Researcher: The target is a pentatricopeptide repeat-containing protein from Mesangiospermae, possibly just one domain: MERFIEKETGKEDFVYLLDTLCKYGYAKVATEIFNQRKFKFEPDTEMYTVLISGWCKMNRPEMAEKFFREMVDHGLEPNVVTHNVLLNGICRRSVLLHPGTRFEGIIQKAENLLDEMQKRGIEPDVTSYSIVLHVYSRAHKPDLS

The starting antibody Fv, numbered sequentially along each chain, is: VH: EVQLVESGGGLVKPGGSLKLSCTASGFTVREKHMSWVRQTPEKRLEWVAFIRNKNGATYYPDTVKGRFTISRDNAENTLYLQMSSLKSEDTAIYYCARVTLSLFEYWGLGTTLTVSS VL: DIQMTQSPSSLSASLGGRVTITCKASQDIDEKLAWYQHKPGKGPRLLIHYAKYLLPGIPSRFSGSGSGRDYSFSISNLEPEDVATYYCLQYLKGYSFGAGTKLELK

Predicted complex (target, then binder):
């Protein structure tokens, strides 16, 4: 009976669709649908955080950074979850690097992101610091064998 | 329903000043990016001023920087464009616009500025 | 500044026909391109955003495409209400409009 009702989906259903697509590795499809509908549904911080997470899961943090900048440019306020998702996406790139590769660029970018959180008045939490400490720990392992 | 109503246009001599107003209804001007865009007699569209939501940071193209000032009165829900050192090339229809997702989605009907001796 | 070169400057076409307007940017604009319709006595109307996506309520006979520096806008099945001037707009860095294309019906 509920499946017979082909009503226009609400904003909540749209967010679930984007989130589902992103969880299954379809961030590119989620982005296409987001762009088709964003003038119909008013984007919010949750919607952008879903997309940022989706691109990070695809190991495309540069796309996640583009969406983060887009949400700020539209006048939306990132929260601690949004920041941590991006921070984790950037810092988790170190998992894909060859052992013995220097992490200086990742460490600097992580520190810049923590600085940006504080400049926005958002206090880094335990998750924020744990992500960065993990990168520091990997940088200080002289024998990765 | 979003509505934008511009006013304050008129005839001004070169070197003169004029302040345009845009009264908004259906939303709060502080909550949205707002802009002024003009159409010249040659039918060209030119962005001339932008004000960011909330913190009110302002941006201008080089052609008007230092001569034009965008501002708002949140209590009156009104956007302003203060223009000074006016030149003949500033003759145009001036539109107030509300910015949605970086684009001018809602526009007024415009108010005309003529700069002529 | 990013310069937008729009062509042609004017078009004349028959009812039910199809027209195509192009815009070329002076640099890659990452598909941050919009198309506007402007009729005298009214504010411009946003038709297309991000090169190809129609706004809500815009008929599907309007379309956009392109990437990099090269973008196209088409109207099919021309109707009398399509008589207007059309503008592209880049919004990657500041805002730059094309010079416009005046569409008339024969």
């Amino acid at each position: 009976m509920e499946r017979f009702i082909e009503k226009e989906t609400g904003k909540e259903d749209f967010v679930y669709l984007l989130d589902t697509l992103c969880k299954y590795g379809y961030a590119k499809v989620a982005t296409e649908i987001f762009n088709q509908r964003k003038f119909k549904f008013e984007p919010d911080t949750e919607m952008y955080t879903v997309l940022i997470s989706g691109w990070c899961k695809m190991n495309r943090p540069e796309m996640a950074e583009k969406f983060f900048r887009e949400m700020v440019d539209h006048g939306l306020e990132p929260n601690v979850v949004t920041h941590n998702v991006l921070l984790n996406g950037i810092c988790r790139r170190s998992v894909l690097l060859h052992p013995g590769t220097r992490f200086e660029g990742i460490i600097q970018k992580a520190e810049n992101l923590l600085d940006e959180m504080q400049k926005r008045g958002i206090e880094p939490d335990v998750t924020s610091y744990s992500i960065v400490l993990h990168v520091y720990s990997r940088a200080h392992k002289p024998d990765l064998s | 329903e979003v509505q934008l109503v511009e006013s304050g246009g008129g005839l001004v001599k070169p070197g003169g000043s004029l302040k345009l107003s845009c009264t908004a209804s259906g939303f709060t001007v502080r909550e949205k990016h707002m802009s002024w865009v003009r159409q010249t007699p040659e039918k060209r569209l030119e962005w001339v001023a932008f004000i960011r939501n909330k913190n009110g940071a302002t941006y201008y193209p080089d052609t008007v920087k230092g001569r034009f000032t965008i501002s708002r009165d949140n209590a009156e829900n009104t956007l302003y464009l203060q223009m000074s050192s006016l030149k003949s090339e500033d003759t145009a229809i001036y539109y107030c616009a509300r910015v949605t997702l970086s684009l001018f989605e809602y526009w007024g009907l415009g108010t005309t500025l003529t700069v002529s001796s | 500044d990013i310069q937008m070169t729009q062509s042609p400057s004017s078009l004349s076409a028959s009812l039910g026909g199809r027209v195509t307007i192009t815009c070329k940017a002076s640099q890659d604009i990452d598909e941050k391109l919009a198309w506007y319709q402007h009729k005298p006595g009214k504010g411009p109307r946003l038709l297309i955003h991000y090169a190809k996506y129609l706004l809500p309520g815009i008929p599907s006979r309007f379309s956009g495409s392109g990437s990099g520096r090269d973008y196209s806008f088409s109207i099919s099945n021309l109707e009398p209400e399509d008589v207007a001037t059309y503008y592209c707009l880049q919004y990657l860095k500041g805002y730059s409009f094309g010079a416009g294309t005046k569409l008339e019906l024969k």

Modeller: Nothing here is measured; every structure and effect on binding is a prediction.

Researcher: Will the target be bound less tightly after VH Leu101 to Ser and VH Ser102 to His?

Modeller: Yes, far less tightly, the prediction says. In CDR-H3, Leu101 packs against target Lys38, Phe39, Pro43 and His74, and Ser102 hydrogen-bonds to that histidine. The variant has no reliable pose, so lost packing and added bulk are both possible causes.

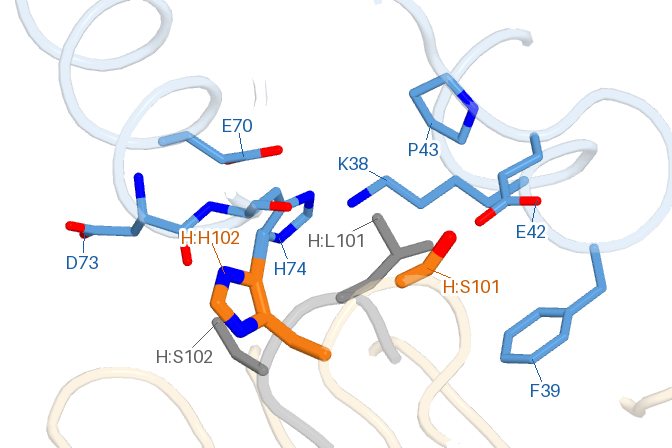
VH Leu101 to Ser and Ser102 to His near target Lys38, Phe39 and His74, with old side chains gray, new ones orange and target residues blue. Throughout, dashed lines are the polar contacts of just the one model drawn; the discussion ignores those that don't recur across predictions.

Researcher: Does VH Leu101 to Tyr leave binding unchanged?

Modeller: No, predicted binding goes up, and this becomes the running best. Tyrosine keeps leucine's contacts, reaches target Tyr48 and hydrogen-bonds to the backbone of target Lys38 and Phe41. A ring tipped with a hydroxyl seems to suit a site offering both nonpolar surface and polar backbone. Elsewhere, VL Lys32 gains a salt bridge to target Glu70, while VH Asn53 and Leu103 lose contacts.

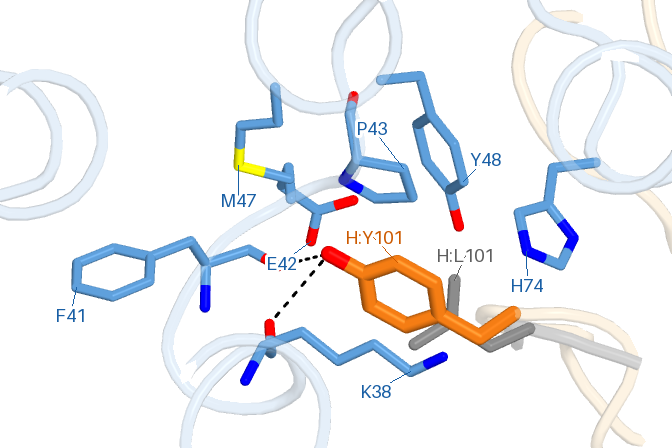
VH Leu101 to Tyr, with target Lys38, Phe41, Tyr48 and His74.

Researcher: Do VH Tyr101 to Leu and VH Glu105 to Leu damage the interface?

Modeller: Yes, binding likely suffers. Leu105 lies against target Phe39 as the glutamate does, but Leu101 gives up the backbone hydrogen bonds and target Tyr48. Undoing the previous gain is the probable cause, though the second substitution may contribute.

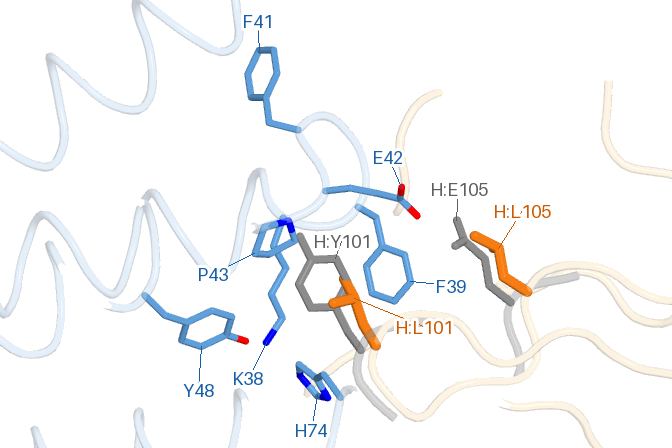
VH Tyr101 to Leu and Glu105 to Leu, with target Lys38, Phe39, Phe41 and Tyr48.

Researcher: Are VH Lys54 to Ser and VH Glu105 to Pro likely to strengthen binding?

Modeller: No, they are probably neutral, so neither is kept. Lys54 in CDR-H2 has no lasting target contact, and serine only grazes target Glu77. Proline loses most of the packing on target Phe39, which suggests the glutamate contributes little there.

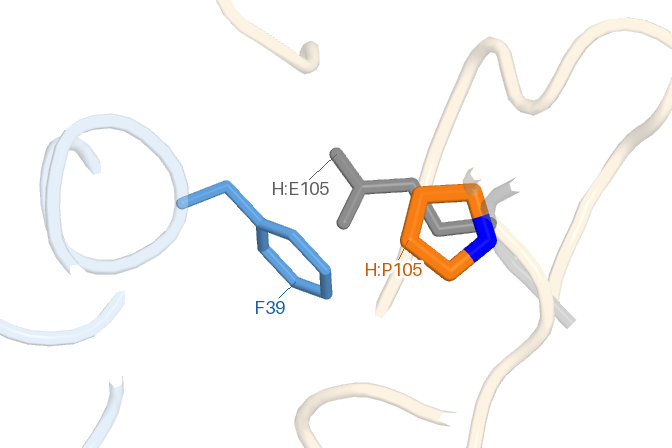
VH Glu105 to Pro beside target Phe39.

Researcher: Is VL Leu55 to Ile a gain or a loss for binding?

Modeller: Seemingly neither; it is predicted to be a wash, and leucine stays. Both side chains pack on target Phe39 from CDR-L2, so this nonpolar contact appears to tolerate a shift in branching.

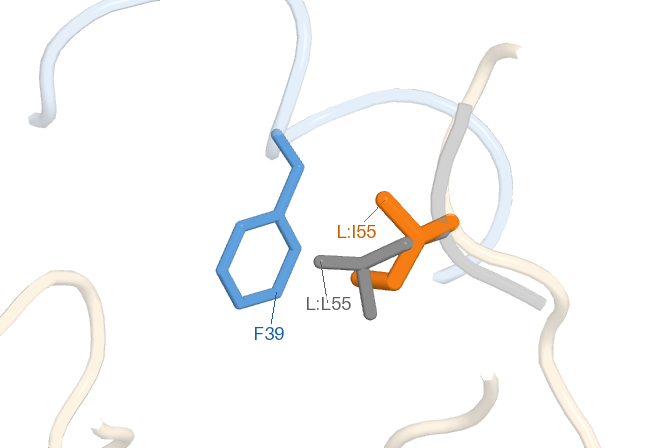
VL Leu55 to Ile beside target Phe39.

Researcher: Tell me if VL Tyr53 to His compromises binding.

Modeller: Yes, predicted binding is severely compromised. This CDR-L2 tyrosine hydrogen-bonds to target Glu32 and lies along a helix, against Glu32, Asn35 and Gln36. Histidine yields no dependable pose; perhaps its shorter ring cannot both cover that surface and reach the carboxylate.

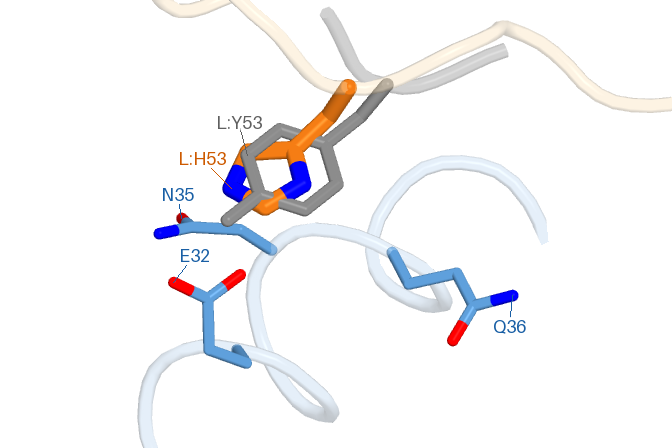
VL Tyr53 to His, with target Glu32, Asn35 and Gln36.

Researcher: Will the target be held less tightly after VH Thr100 to Leu and VL Asp30 to Gly?

Modeller: No, about equally tightly in the prediction, and neither is adopted. Leucine extends threonine's packing on target Phe39 to Glu42 and Pro43. In CDR-L1, glycine loses aspartate's salt bridge to target Lys66, and the VL Lys32 bridge goes too. The gains and losses may cancel.

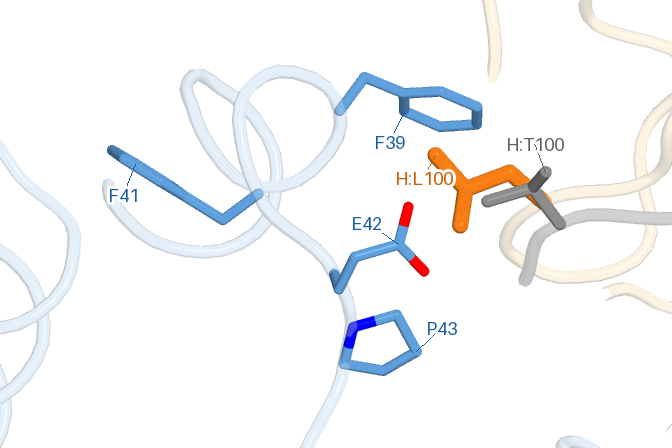
VH Thr100 to Leu, with target Phe39, Glu42 and Pro43.

Researcher: Does VH Thr100 to Trp leave binding unchanged?

Modeller: No, computed binding goes down. Tryptophan spreads from target Phe39 to Glu42, Pro43 and His74, but VH Tyr101 loses its hydrogen bond to target Phe41, and VL Lys32 its salt bridge. The bulky ring may disturb its neighbour, costing more than the extra packing returns.

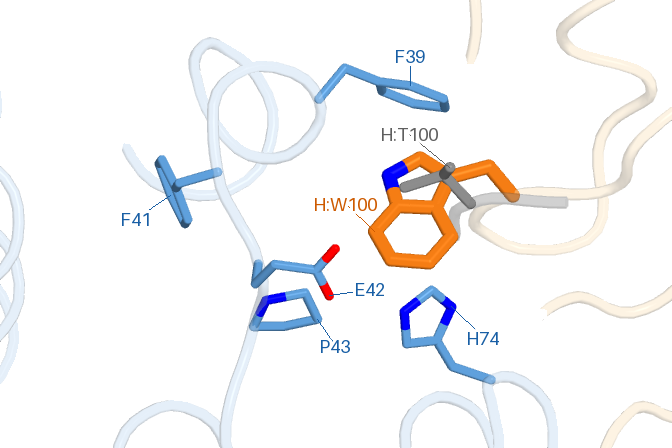
VH Thr100 to Trp, with target Phe39, Glu42, Pro43 and His74.

Researcher: Do VH Thr100 to Ser and VL Tyr53 to Ser harm the interface?

Modeller: Yes, binding likely suffers badly. VH Ser100 still touches target Phe39, but VL Ser53 keeps only target Gln36, losing Glu32 and Asn35. VH Tyr101 also loses its bond to target Phe41. Given the histidine result, I suspect mainly the missing VL tyrosine, though this trial cannot separate the substitutions.

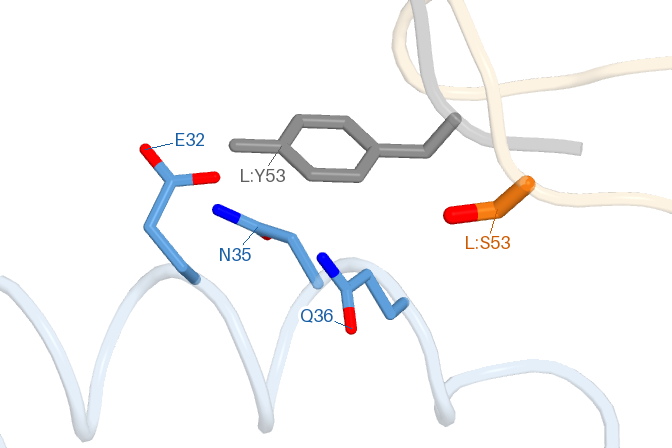
VL Tyr53 to Ser, with target Glu32, Asn35 and Gln36.

Researcher: Are VH Arg98 to Ser and VL Tyr53 to Trp likely to strengthen binding?

Modeller: No, they probably weaken it greatly. Serine cannot replace the salt bridge from Arg98 in CDR-H3 to target Glu42, and tryptophan, though aromatic, lacks the hydroxyl that meets target Glu32. With no trustworthy pose, either could be responsible.

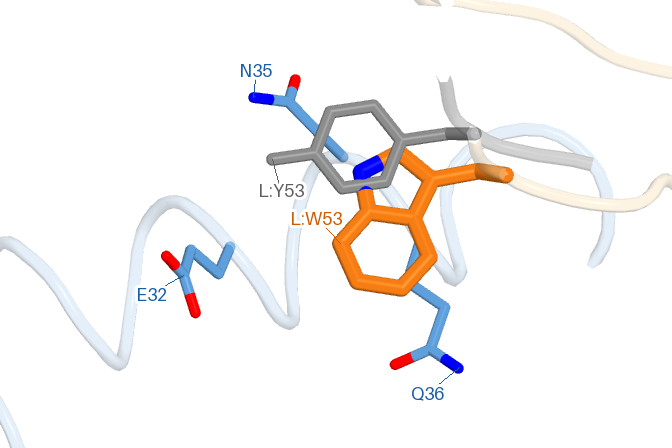
VL Tyr53 to Trp, with target Glu32, Asn35 and Gln36.

Researcher: Is the variant with VL Tyr53 to His and VL Leu54 to Ala a gain or a loss?

Modeller: Seemingly a large loss, with no convincing predicted pose. Leu54 only brushes target Gln36, and His53 alone already does comparable harm. Trimming the neighbour apparently cannot make up for tyrosine's contacts.

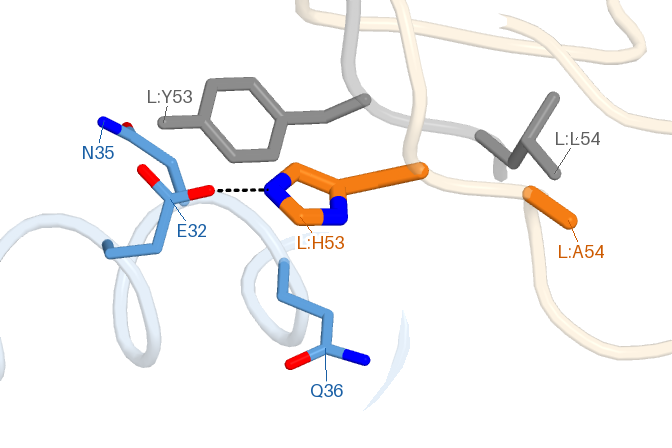
VL Tyr53 to His and Leu54 to Ala, with target Glu32, Asn35 and Gln36.

Researcher: Tell me if VH Glu105 to Tyr and VL Tyr50 to Arg compromise binding.

Modeller: They don't; they are predicted to strengthen it, and both join the running best. VH Tyr105 packs on target Phe39, and a ring plausibly suits that partner better than a carboxylate. In CDR-L2, a tyrosine that hardly reaches target Asn35 gives way to an arginine near target Lys66, a like-charge pairing that doesn't explain a gain. VH Asn53 also regains its hydrogen bond to target Gly75. Neither substitution can be credited alone.

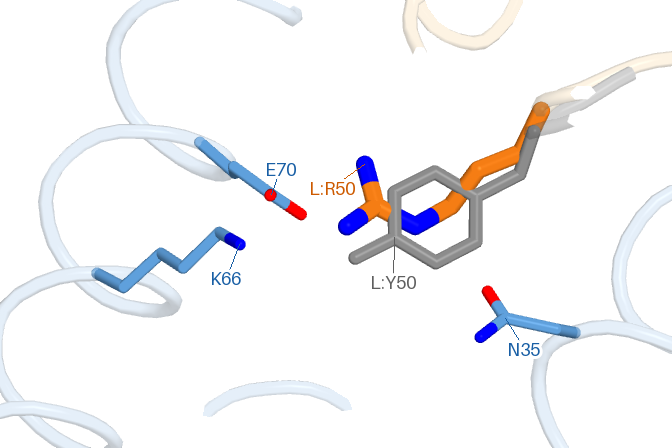
VL Tyr50 to Arg, with target Asn35, Lys66 and Glu70.

Researcher: Will the target be bound less tightly after VL His49 to Gln?

Modeller: Yes, much less tightly, by prediction. This framework histidine hydrogen-bonds to the backbone of target Asn35 and packs against Asn35 and Phe39. Glutamine can also form hydrogen bonds, yet gives no well-defined pose, so the flat ring may matter.

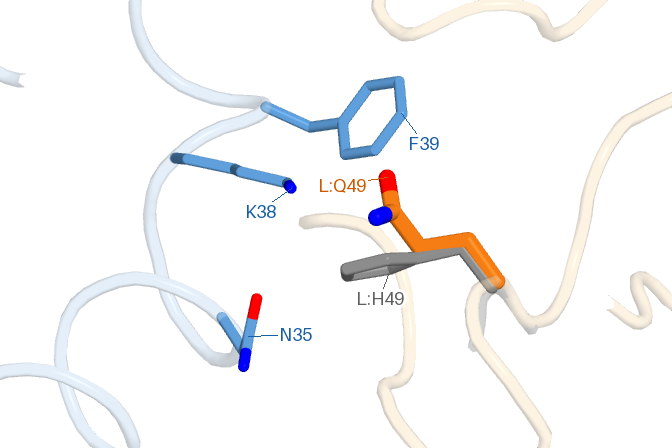
VL His49 to Gln, laid onto the earlier design's pose, with target Asn35, Lys38 and Phe39.

Researcher: Do VH Tyr101 to Phe and VH Ser102 to His leave binding unchanged?

Modeller: No, predicted binding falls sharply. Phenylalanine keeps most of the packing but loses target Tyr48 and, lacking a hydroxyl, the backbone hydrogen bonds. His102 rests on target Asp73 instead of bonding to His74. Both positions lose polar contacts, so the cost may be shared.

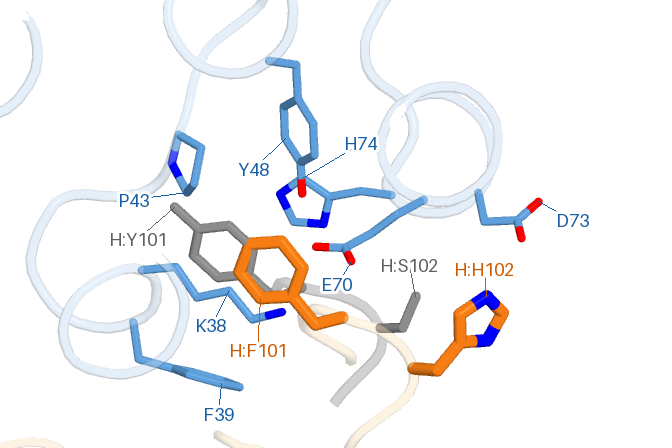
VH Tyr101 to Phe and Ser102 to His, with target Lys38, Tyr48, Asp73 and His74.

Researcher: Do VH Tyr101 to Met and VL Pro56 to Phe damage the interface?

Modeller: Yes, binding likely suffers heavily. Methionine packs much as leucine does, without tyrosine's hydrogen bonds or its reach to target Tyr48. In CDR-L2, proline touches target Phe39 and Lys40, whereas phenylalanine keeps only Lys40. Both losses may count.

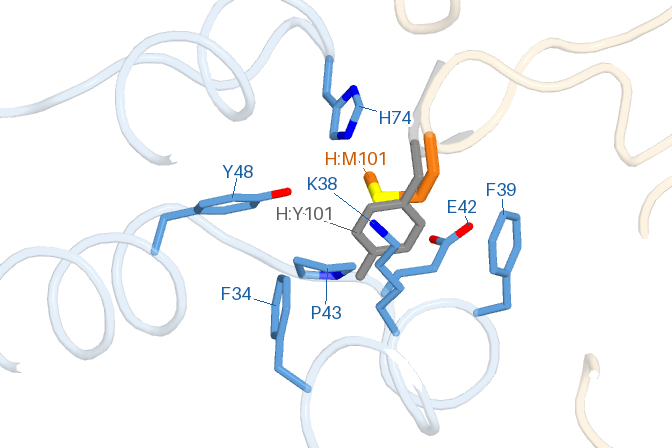
VH Tyr101 to Met, with target Lys38, Phe39, Pro43, Tyr48 and His74.

Researcher: Which design is best overall?

Modeller: The one carrying VH Leu101 to Tyr, VH Glu105 to Tyr and VL Tyr50 to Arg, which is predicted to bind far better than the start: VH: EVQLVESGGGLVKPGGSLKLSCTASGFTVREKHMSWVRQTPEKRLEWVAFIRNKNGATYYPDTVKGRFTISRDNAENTLYLQMSSLKSEDTAIYYCARVTYSLFYYWGLGTTLTVSS VL: DIQMTQSPSSLSASLGGRVTITCKASQDIDEKLAWYQHKPGKGPRLLIHRAKYLLPGIPSRFSGSGSGRDYSFSISNLEPEDVATYYCLQYLKGYSFGAGTKLELK

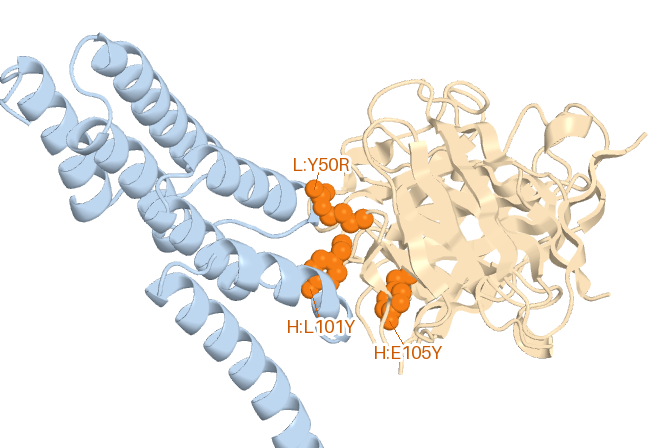
The final complex, with the target pale blue, the binder pale orange and side chains that differ from the start as orange spheres.

Researcher: What does this target want from a binder?

Modeller: The predictions favor two tyrosines that both pack and hydrogen-bond: VH Tyr101, reaching the backbone of target Lys38 and Phe41, and VL Tyr53, reaching target Glu32. They also favor histidine at VL 49, against target Asn35.

Target Phe39 is the nonpolar hub, surrounded by VH Thr100, Tyr101 and Tyr105 and VL Leu46, His49, Leu55 and Pro56. Rings and aliphatic side chains suit it, with isoleucine tolerated at VL 55. Around it, the best design keeps VH Lys32 and Arg98 paired with target Glu42, VL Asp30 with target Lys66, and the small VH Ser102 bonded to target His74, though none of these is tested alone.

The predictions argue against replacing VH Tyr101, VL Tyr53 or VL His49, and against tryptophan's bulk at VH 100. Histidine at VH 102 is suspect too, but appears only alongside other substitutions.